# Reshaping a minibinder against a bacterial S1 domain

The starting design is a 78-residue minibinder that lays its strands across the S1 motif domain of 4-hydroxy-3-methylbut-2-enyl diphosphate reductase from *Fusobacterium nucleatum*.

Target sequence: DDEIEGIVTKVLPYGAFVEIKPGVEGLVHISDFSWTKKKVNVADYVKEREKIKVRITDLHPEDRKLKLGIK

Starting binder: GEIITIEANGKKVTLVRDEKEYNTTYYQEPSDRPFIIRKKNTSPGYKLDHFDVKDHSLTILRDDVSKDDAIEEIKKIL

Computed backbone of the complex, before any changes:
């Protein structure tokens, strides 16, 4: 269970960049922000500089690859 | 908004600019594996990322490079 607090650094239409520690960043996809419906705007759920809890679902440091999710 | 078209090896990708005041971000749309070029607040250069929409993985392809270097990296990948 790799739940950790990160800071939103950029919001895009399909997700939000979240920095979990200096230089370590992933993107949380828009589908993780809504469980109930379509027509979701990421900016309705998070904003830049906001702290949010995310899960590290996979980490490959040698490939500089990171998977983040909320659930 | 501003559009960057990158063409190499018979392939073409289009990145659009998100016009936030202190961030310069170009992101590819539509794509299942978009390229993203953005300037970070904590770095003098640009970061080139590749995001896989299906598995939600973000891969850092280049960090702390010029915008032109990021574009050239995309061309090599195409």
């Amino acid at each position: 269970d790799d739940e950790i607090e990160g800071i939103v650094t950029k919001v895009l239409p399909y997700g939000a960049f979240v920095e979990i520690k200096p230089g370590v960043e992933g993107l949380v996809h828009i589908s993780d922000f809504s469980w109930t419906k379509k027509k979701v705007n990421v900016a309705d759920y998070v904003k830049e500089r906001e702290k949010i809890k995310v899960r590290i679902t996979d980490l490959h440091p040698e490939d500089r690859k990171l998977k983040l999710g909320i659930k | 908004g501003e559009i960057i078209t990158i063409e190499a090896n018979g392939k073409k990708v289009t990145l659009v600019r998100d016009e936030k005041e202190y961030n310069t971000t170009y992101y590819q749309e539509p794509s299942d594996r978009p390229f993203i070029i953005r300037k970070k607040n904590t770095s003098p250069g640009y970061k080139l990322d590749h995001f896989d929409v299906k598995d939600h993985s973000l891969t850092i392809l280049r960090d702390d490079v010029s915008k032109d270097d990021a574009i050239e990296e995309i061309k090599k990948i195409l």

In the middle, binder Y27, I36, F51 and L58 cover a largely nonpolar patch around target L12, Y14, F17 and L27. At one edge, binder L58 and I60 pair backbones with target L66 and R64, while charged side chains elsewhere reach target K10 and E25. All structures and outcomes here are computed, with nothing measured experimentally.

## Trial 1

Binder K20 sits in a loop, grazing target K10 and E48. What happens when K20D reverses its charge?

The change is predicted to be helpful and is kept. D20 forms a salt bridge with target K10, though it lies near the like-charged E48. Removing a positive charge beside K10 may itself be much of the benefit.

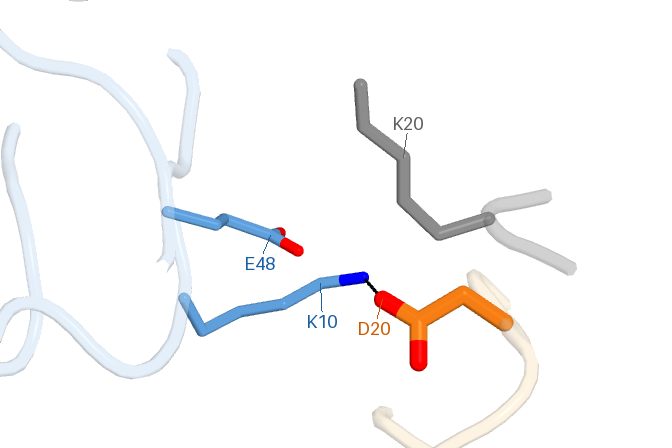
K20D, with the old side chain in gray, the new in orange, and target K10 and E48 in blue. These views use one predicted model apiece and draw its polar contacts as dashes; only those that persist from model to model count as bonds in the text.

## Trial 2

In the same loop, binder Y22 rests against target R49. How does Y22Q fare?

It is predicted to be harmless but no improvement, so tyrosine stays. Glutamine only brushes R49, suggesting that the ring's packing contributes little.

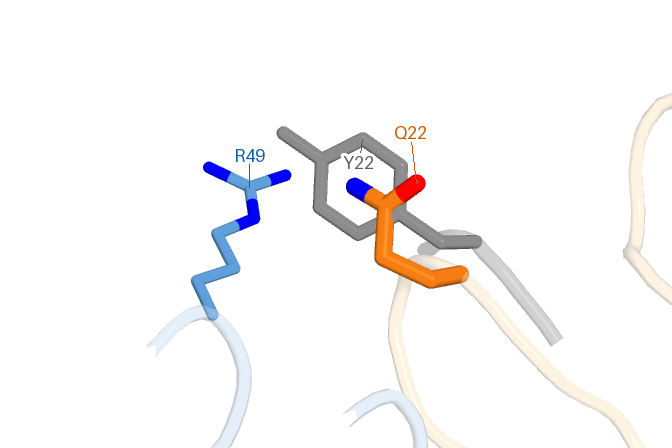
Y22Q beside target R49.

## Trial 3

On the binder's third strand, T25 skims target K10 and L12, and Y27 covers target L12, P13 and Y14. On its sixth, S57 meets target K65 and K67. What do T25D, Y27W and S57W do together?

They are predicted to be very harmful and are dropped. The binder can no longer be placed reliably. The tryptophans may crowd the interface, but no single change can be blamed.

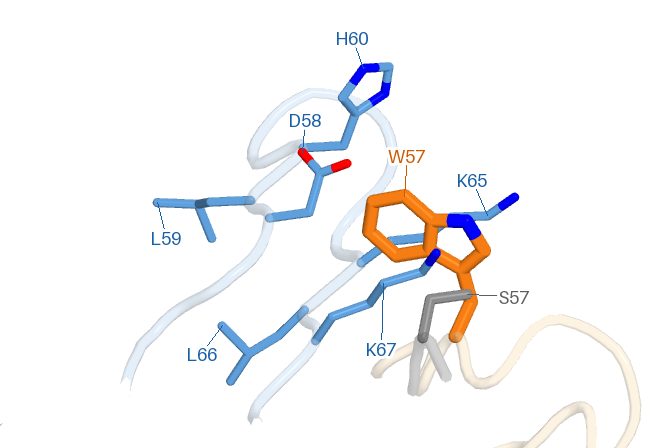
S57W among target residues including K65, L66 and K67.

## Trial 4

What if Y22H sets a smaller, more polar ring where binder Y22 meets target R49?

The prediction is neutral, and the change is not kept. Histidine makes only glancing contact with target E48 and R49, again implying that close packing is optional here.

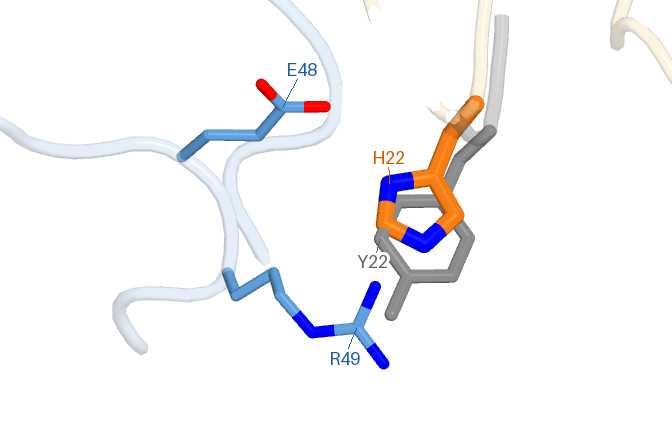
Y22H near target E48 and R49.

## Trial 5

Binder P34 leans on target Y14 from a loop. What comes of trading its rigid ring for a flexible chain with P34K?

This is predicted to be harmless, without gain, and proline stays. Lysine still lies against Y14, perhaps substituting its hydrocarbon stem for the ring, although binder Q28 loses its backbone hydrogen bond to that tyrosine.

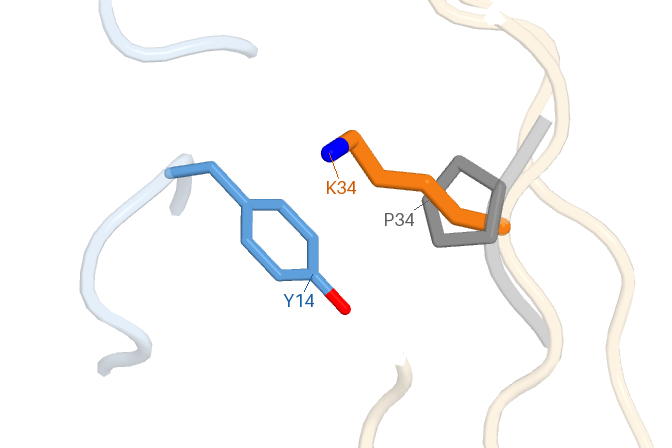
P34K beside target Y14.

## Trial 6

Binder D20 pairs with target K10 and lies near target E48. Where does removing its charge with D20T lead?

It is predicted to make little difference, so D20 remains. Threonine hydrogen-bonds to E48, and binder N23 gains hydrogen bonds to both target residues. A neutral polar network can apparently replace this salt bridge.

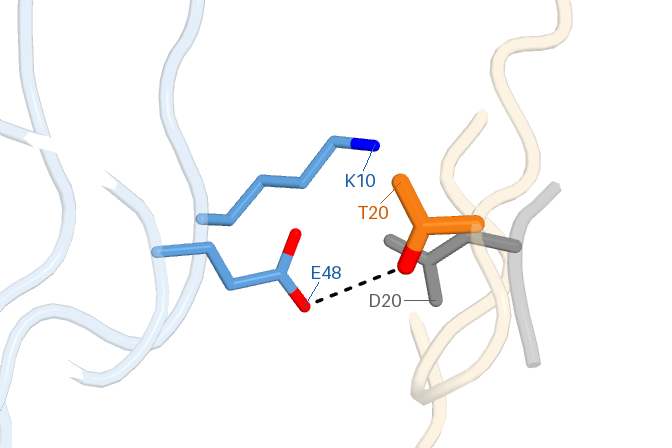
D20T with target K10 and E48.

## Trial 7

On the binder's fourth strand, K40 just reaches target E19. Does K40R, which preserves the charge, matter?

It is predicted to be helpful and joins the best design so far. Arginine forms salt bridges with both target E19 and E25, probably because its longer reach and broad charged tip can span the two acids.

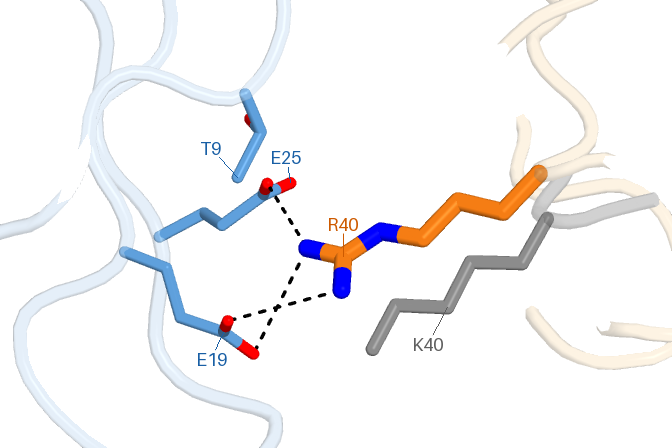
K40R with target T9, E19 and E25.

## Trial 8

Binder D49 grazes target F17, binder V53 touches target H29, and binder I60 pairs with target R64. What follows from D49H, V53H and I60L?

The set is predicted to be harmless overall and is not adopted. H49 settles against F17, H53 contacts target Y14 and hydrogen-bonds to H29, and L60 preserves the pairing. Losses elsewhere, including binder R40's bridge to target E25, may cancel these gains.

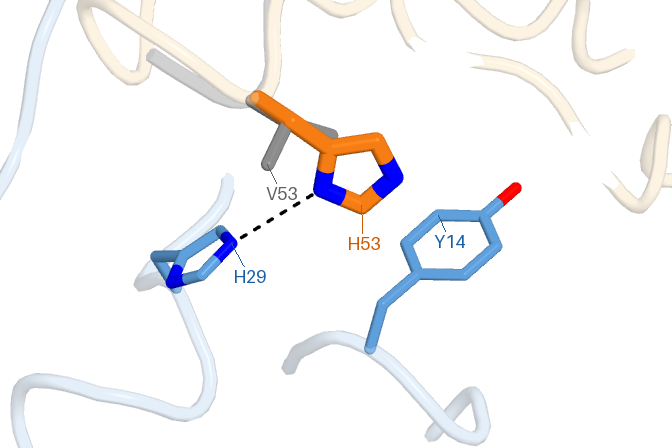
V53H with target Y14 and H29.

## Trial 9

And what does I60L do alone, where the binder's sixth strand meets target R64?

The predicted effect is neutral, leaving the best design so far unchanged. Leucine keeps both the packing and the backbone hydrogen bond, as might be expected of such a similar side chain.

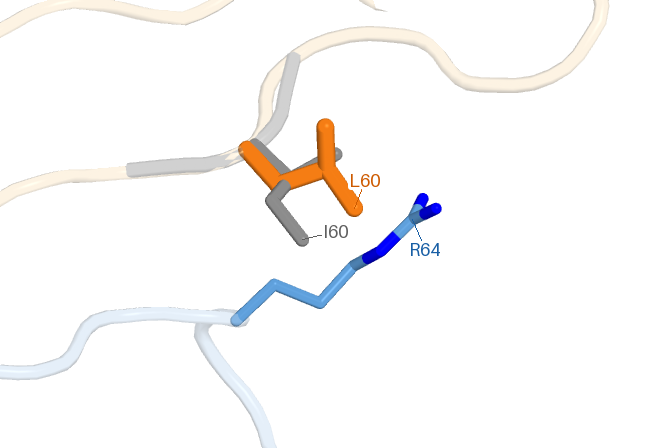
I60L beside target R64.

## Trial 10

Binder R33, in a loop, has no lasting target contact, while binder K47, on the fifth strand, bridges to target E25. How do R33K and K47R fare alongside I60L, next to target R64?

Together they are predicted to be helpful, and all three are carried forward. R47 adds packing against E25 to the salt bridge, K33 stays clear of the target, and L60 holds the pairing, though binder D63 loses its bridge to R64. R47 is a plausible contributor, but its effect is not isolated.

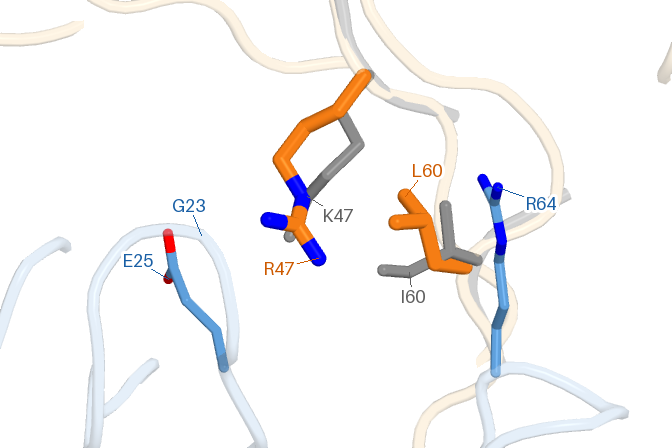
K47R and I60L with target G23, E25 and R64.

## Trial 11

Binder Y22 now lies against target E48 and R49. What does an acid, Y22D, do between these opposite charges?

It is predicted to be harmless but no better, and is set aside. Aspartate bridges to R49 while approaching E48, so attraction and repulsion may balance.

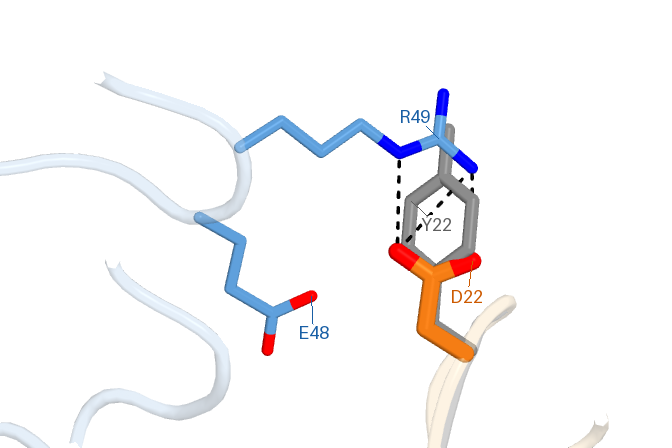
Y22D with target E48 and R49.

## Trial 12

Binder P34 touches target Y14, and binder R38 contacts target K10 and F17 while bridging to E25. Binder L58 nestles against target F17, G26 and L27. What about P34Q, R38L and L58E?

This combination is predicted to be severely harmful and is discarded. No dependable binding arrangement emerges. Likely causes are the lost positive charge beside E25 and the cost of burying glutamate against a nonpolar surface.

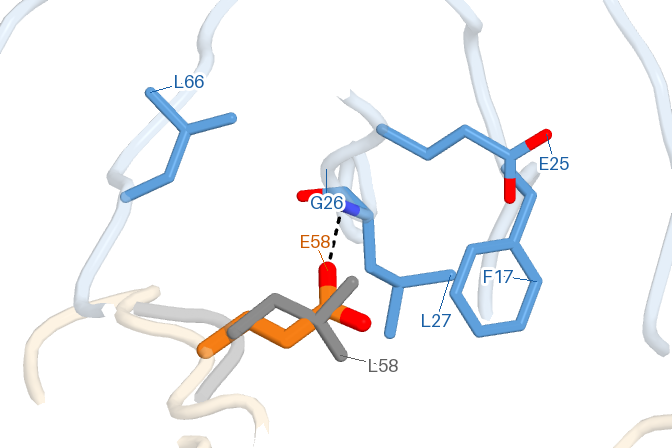
L58E with target F17, E25, G26, L27 and L66.

## Trial 13

Binder D18, on the second strand, forms a salt bridge with target K10. How does the large aromatic side chain of D18W compare?

It is predicted to be very harmful, so aspartate stays. Tryptophan lies against K10 but cannot complement its charge, which suggests that the charge pair matters more than added surface.

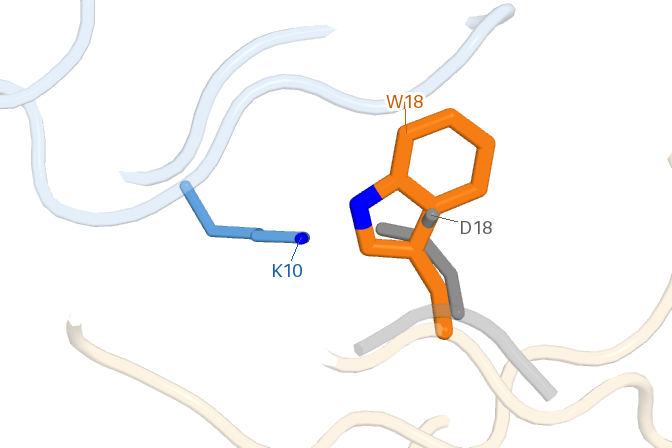
D18W beside target K10.

## Trial 14

Binder N23 hydrogen-bonds to target E48 and the T9 backbone. Binder Y27 covers target L12 through Y14, and binder D49 skims target F17. What results from N23Y, Y27L and D49Y?

The trio is predicted to be harmful and is left behind. Y49 gains packing on F17 and a hydrogen bond to target E25, but Y23 merely rests on T9, and binder L27 reaches only L12. The lost hydrogen bonds and aromatic coverage may outweigh the gains.

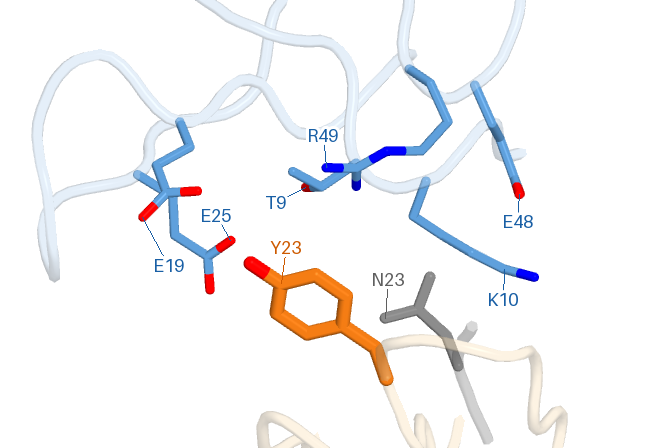
N23Y among target residues including T9, K10 and E48.

## Trial 15

Binder N23 engages target T9, K10 and E48, while at target R64, binder L60 pairs backbones and D63 makes faint contact. How do N23A, L60F and D63Q perform?

They are predicted to be harmful, and none is retained. F60 maintains the pairing, but A23 and Q63 make no lasting contact, and binder R47 loses target E25. The thinner polar network may be responsible.

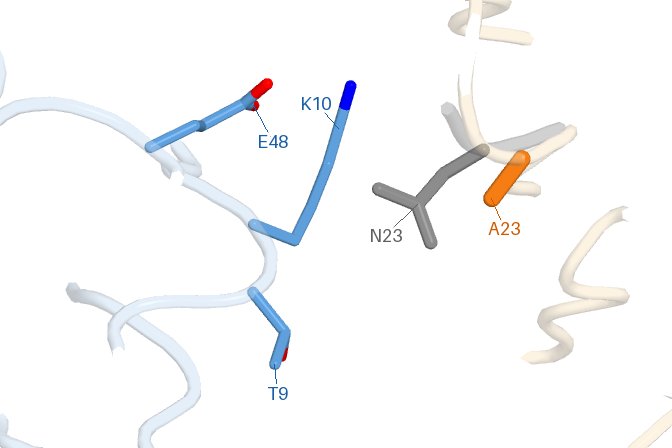
N23A with target T9, K10 and E48.

## Trial 16

Binder D20 bridges to target K10, binder Y27 covers target L12 through Y14, and binder L58 sits against target F17, G26 and L27. What is the effect of D20E, Y27R and L58E?

The changes are predicted to be strongly harmful and are rejected. With the binder's placement uncertain, new contacts cannot be read. Charging two packing positions is a plausible cause, although L58E has not been tested alone.

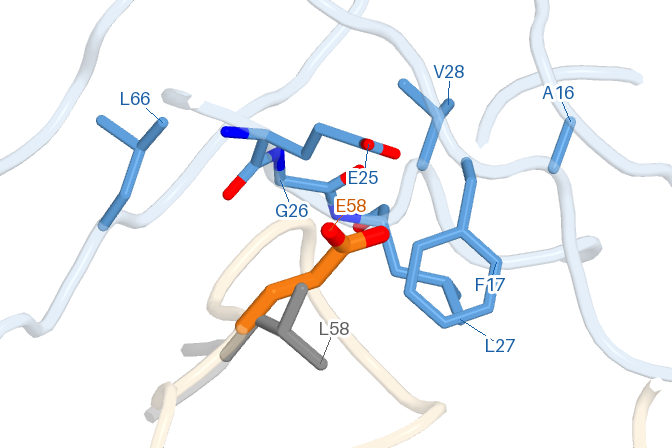
L58E, laid onto the earlier design's pose, near target F17, G26, L27 and L66.

## Trial 17

Binder D18 bridges to target K10, binder D55 makes a backbone hydrogen bond to target K67, and binder L60 pairs with target R64. What do D18N, D55R and L60V bring?

They are predicted to be very harmful and go no further. N18 offers K10 only a hydrogen bond, R55 scarcely reaches the like-charged K67, and V60 keeps the pairing. Losing the acid at position 18 would fit trial 13, though the other changes may contribute.

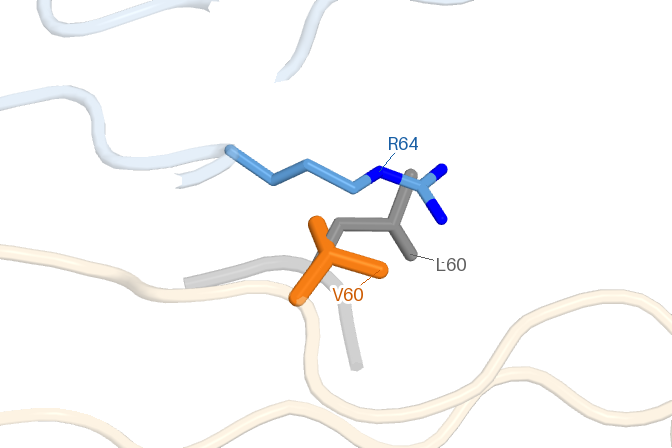
L60V beside target R64.

## Trial 18

Binder D49, on the fifth strand, lightly touches target F17. What happens with the smaller side chain of D49S?

It is predicted to be harmful, and D49 stays. Serine has no persistent target contact, and binder N23 loses its hold on target T9 and K10. The local contacts do not explain this outcome.

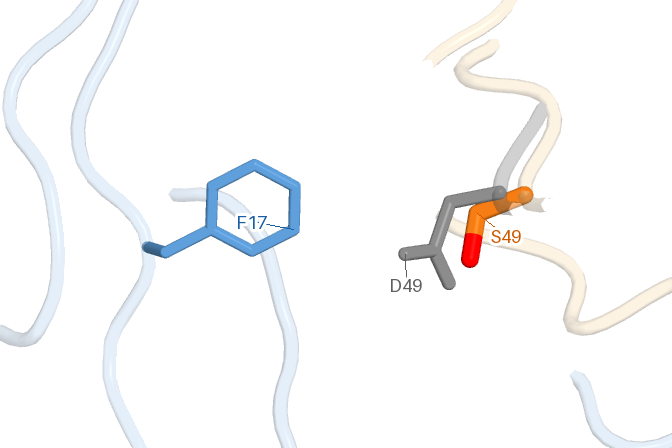
D49S near target F17.

## The resulting design and what the target wants

The best design overall comes from trial 10 and carries K20D, R33K, K40R, K47R and I60L. It is predicted to be far better than the start, with a confidently modelled interface.

Final binder: GEIITIEANGKKVTLVRDEDEYNTTYYQEPSDKPFIIRKRNTSPGYRLDHFDVKDHSLTLLRDDVSKDDAIEEIKKIL

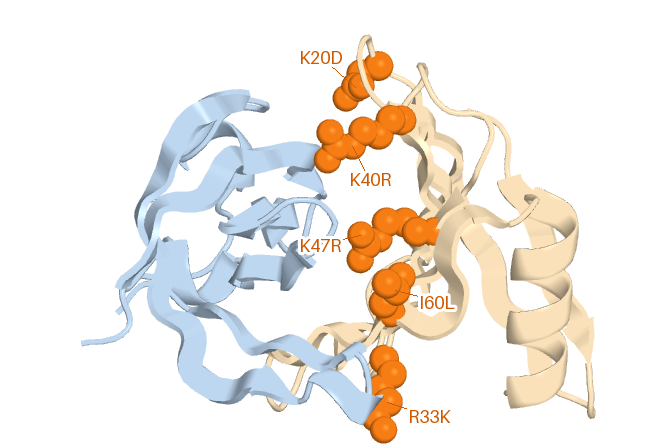
The final complex, with the target pale blue, the binder pale orange, and side chains that differ from the start as orange spheres.

The predictions favor an uncharged packing center, with binder Y27 over target L12 through Y14 and binder L58 against target F17, beside a strand paired with target L66 and R64. Around it they favor complementary polar groups: binder arginines at 38, 40 and 47 facing the acidic patch of target E19 and E25, an acid at 18 for target K10, aspartate or threonine at 20, and hydrogen-bonding N23. Binder positions 22 and 34 appear more forgiving.

The predictions argue against tryptophan at binder position 18 and serine at 49. On evidence from combined changes only, they also discourage charge at 27 or 58, tryptophans at 27 and 57, and giving up the polar contacts of binder N23 or R38.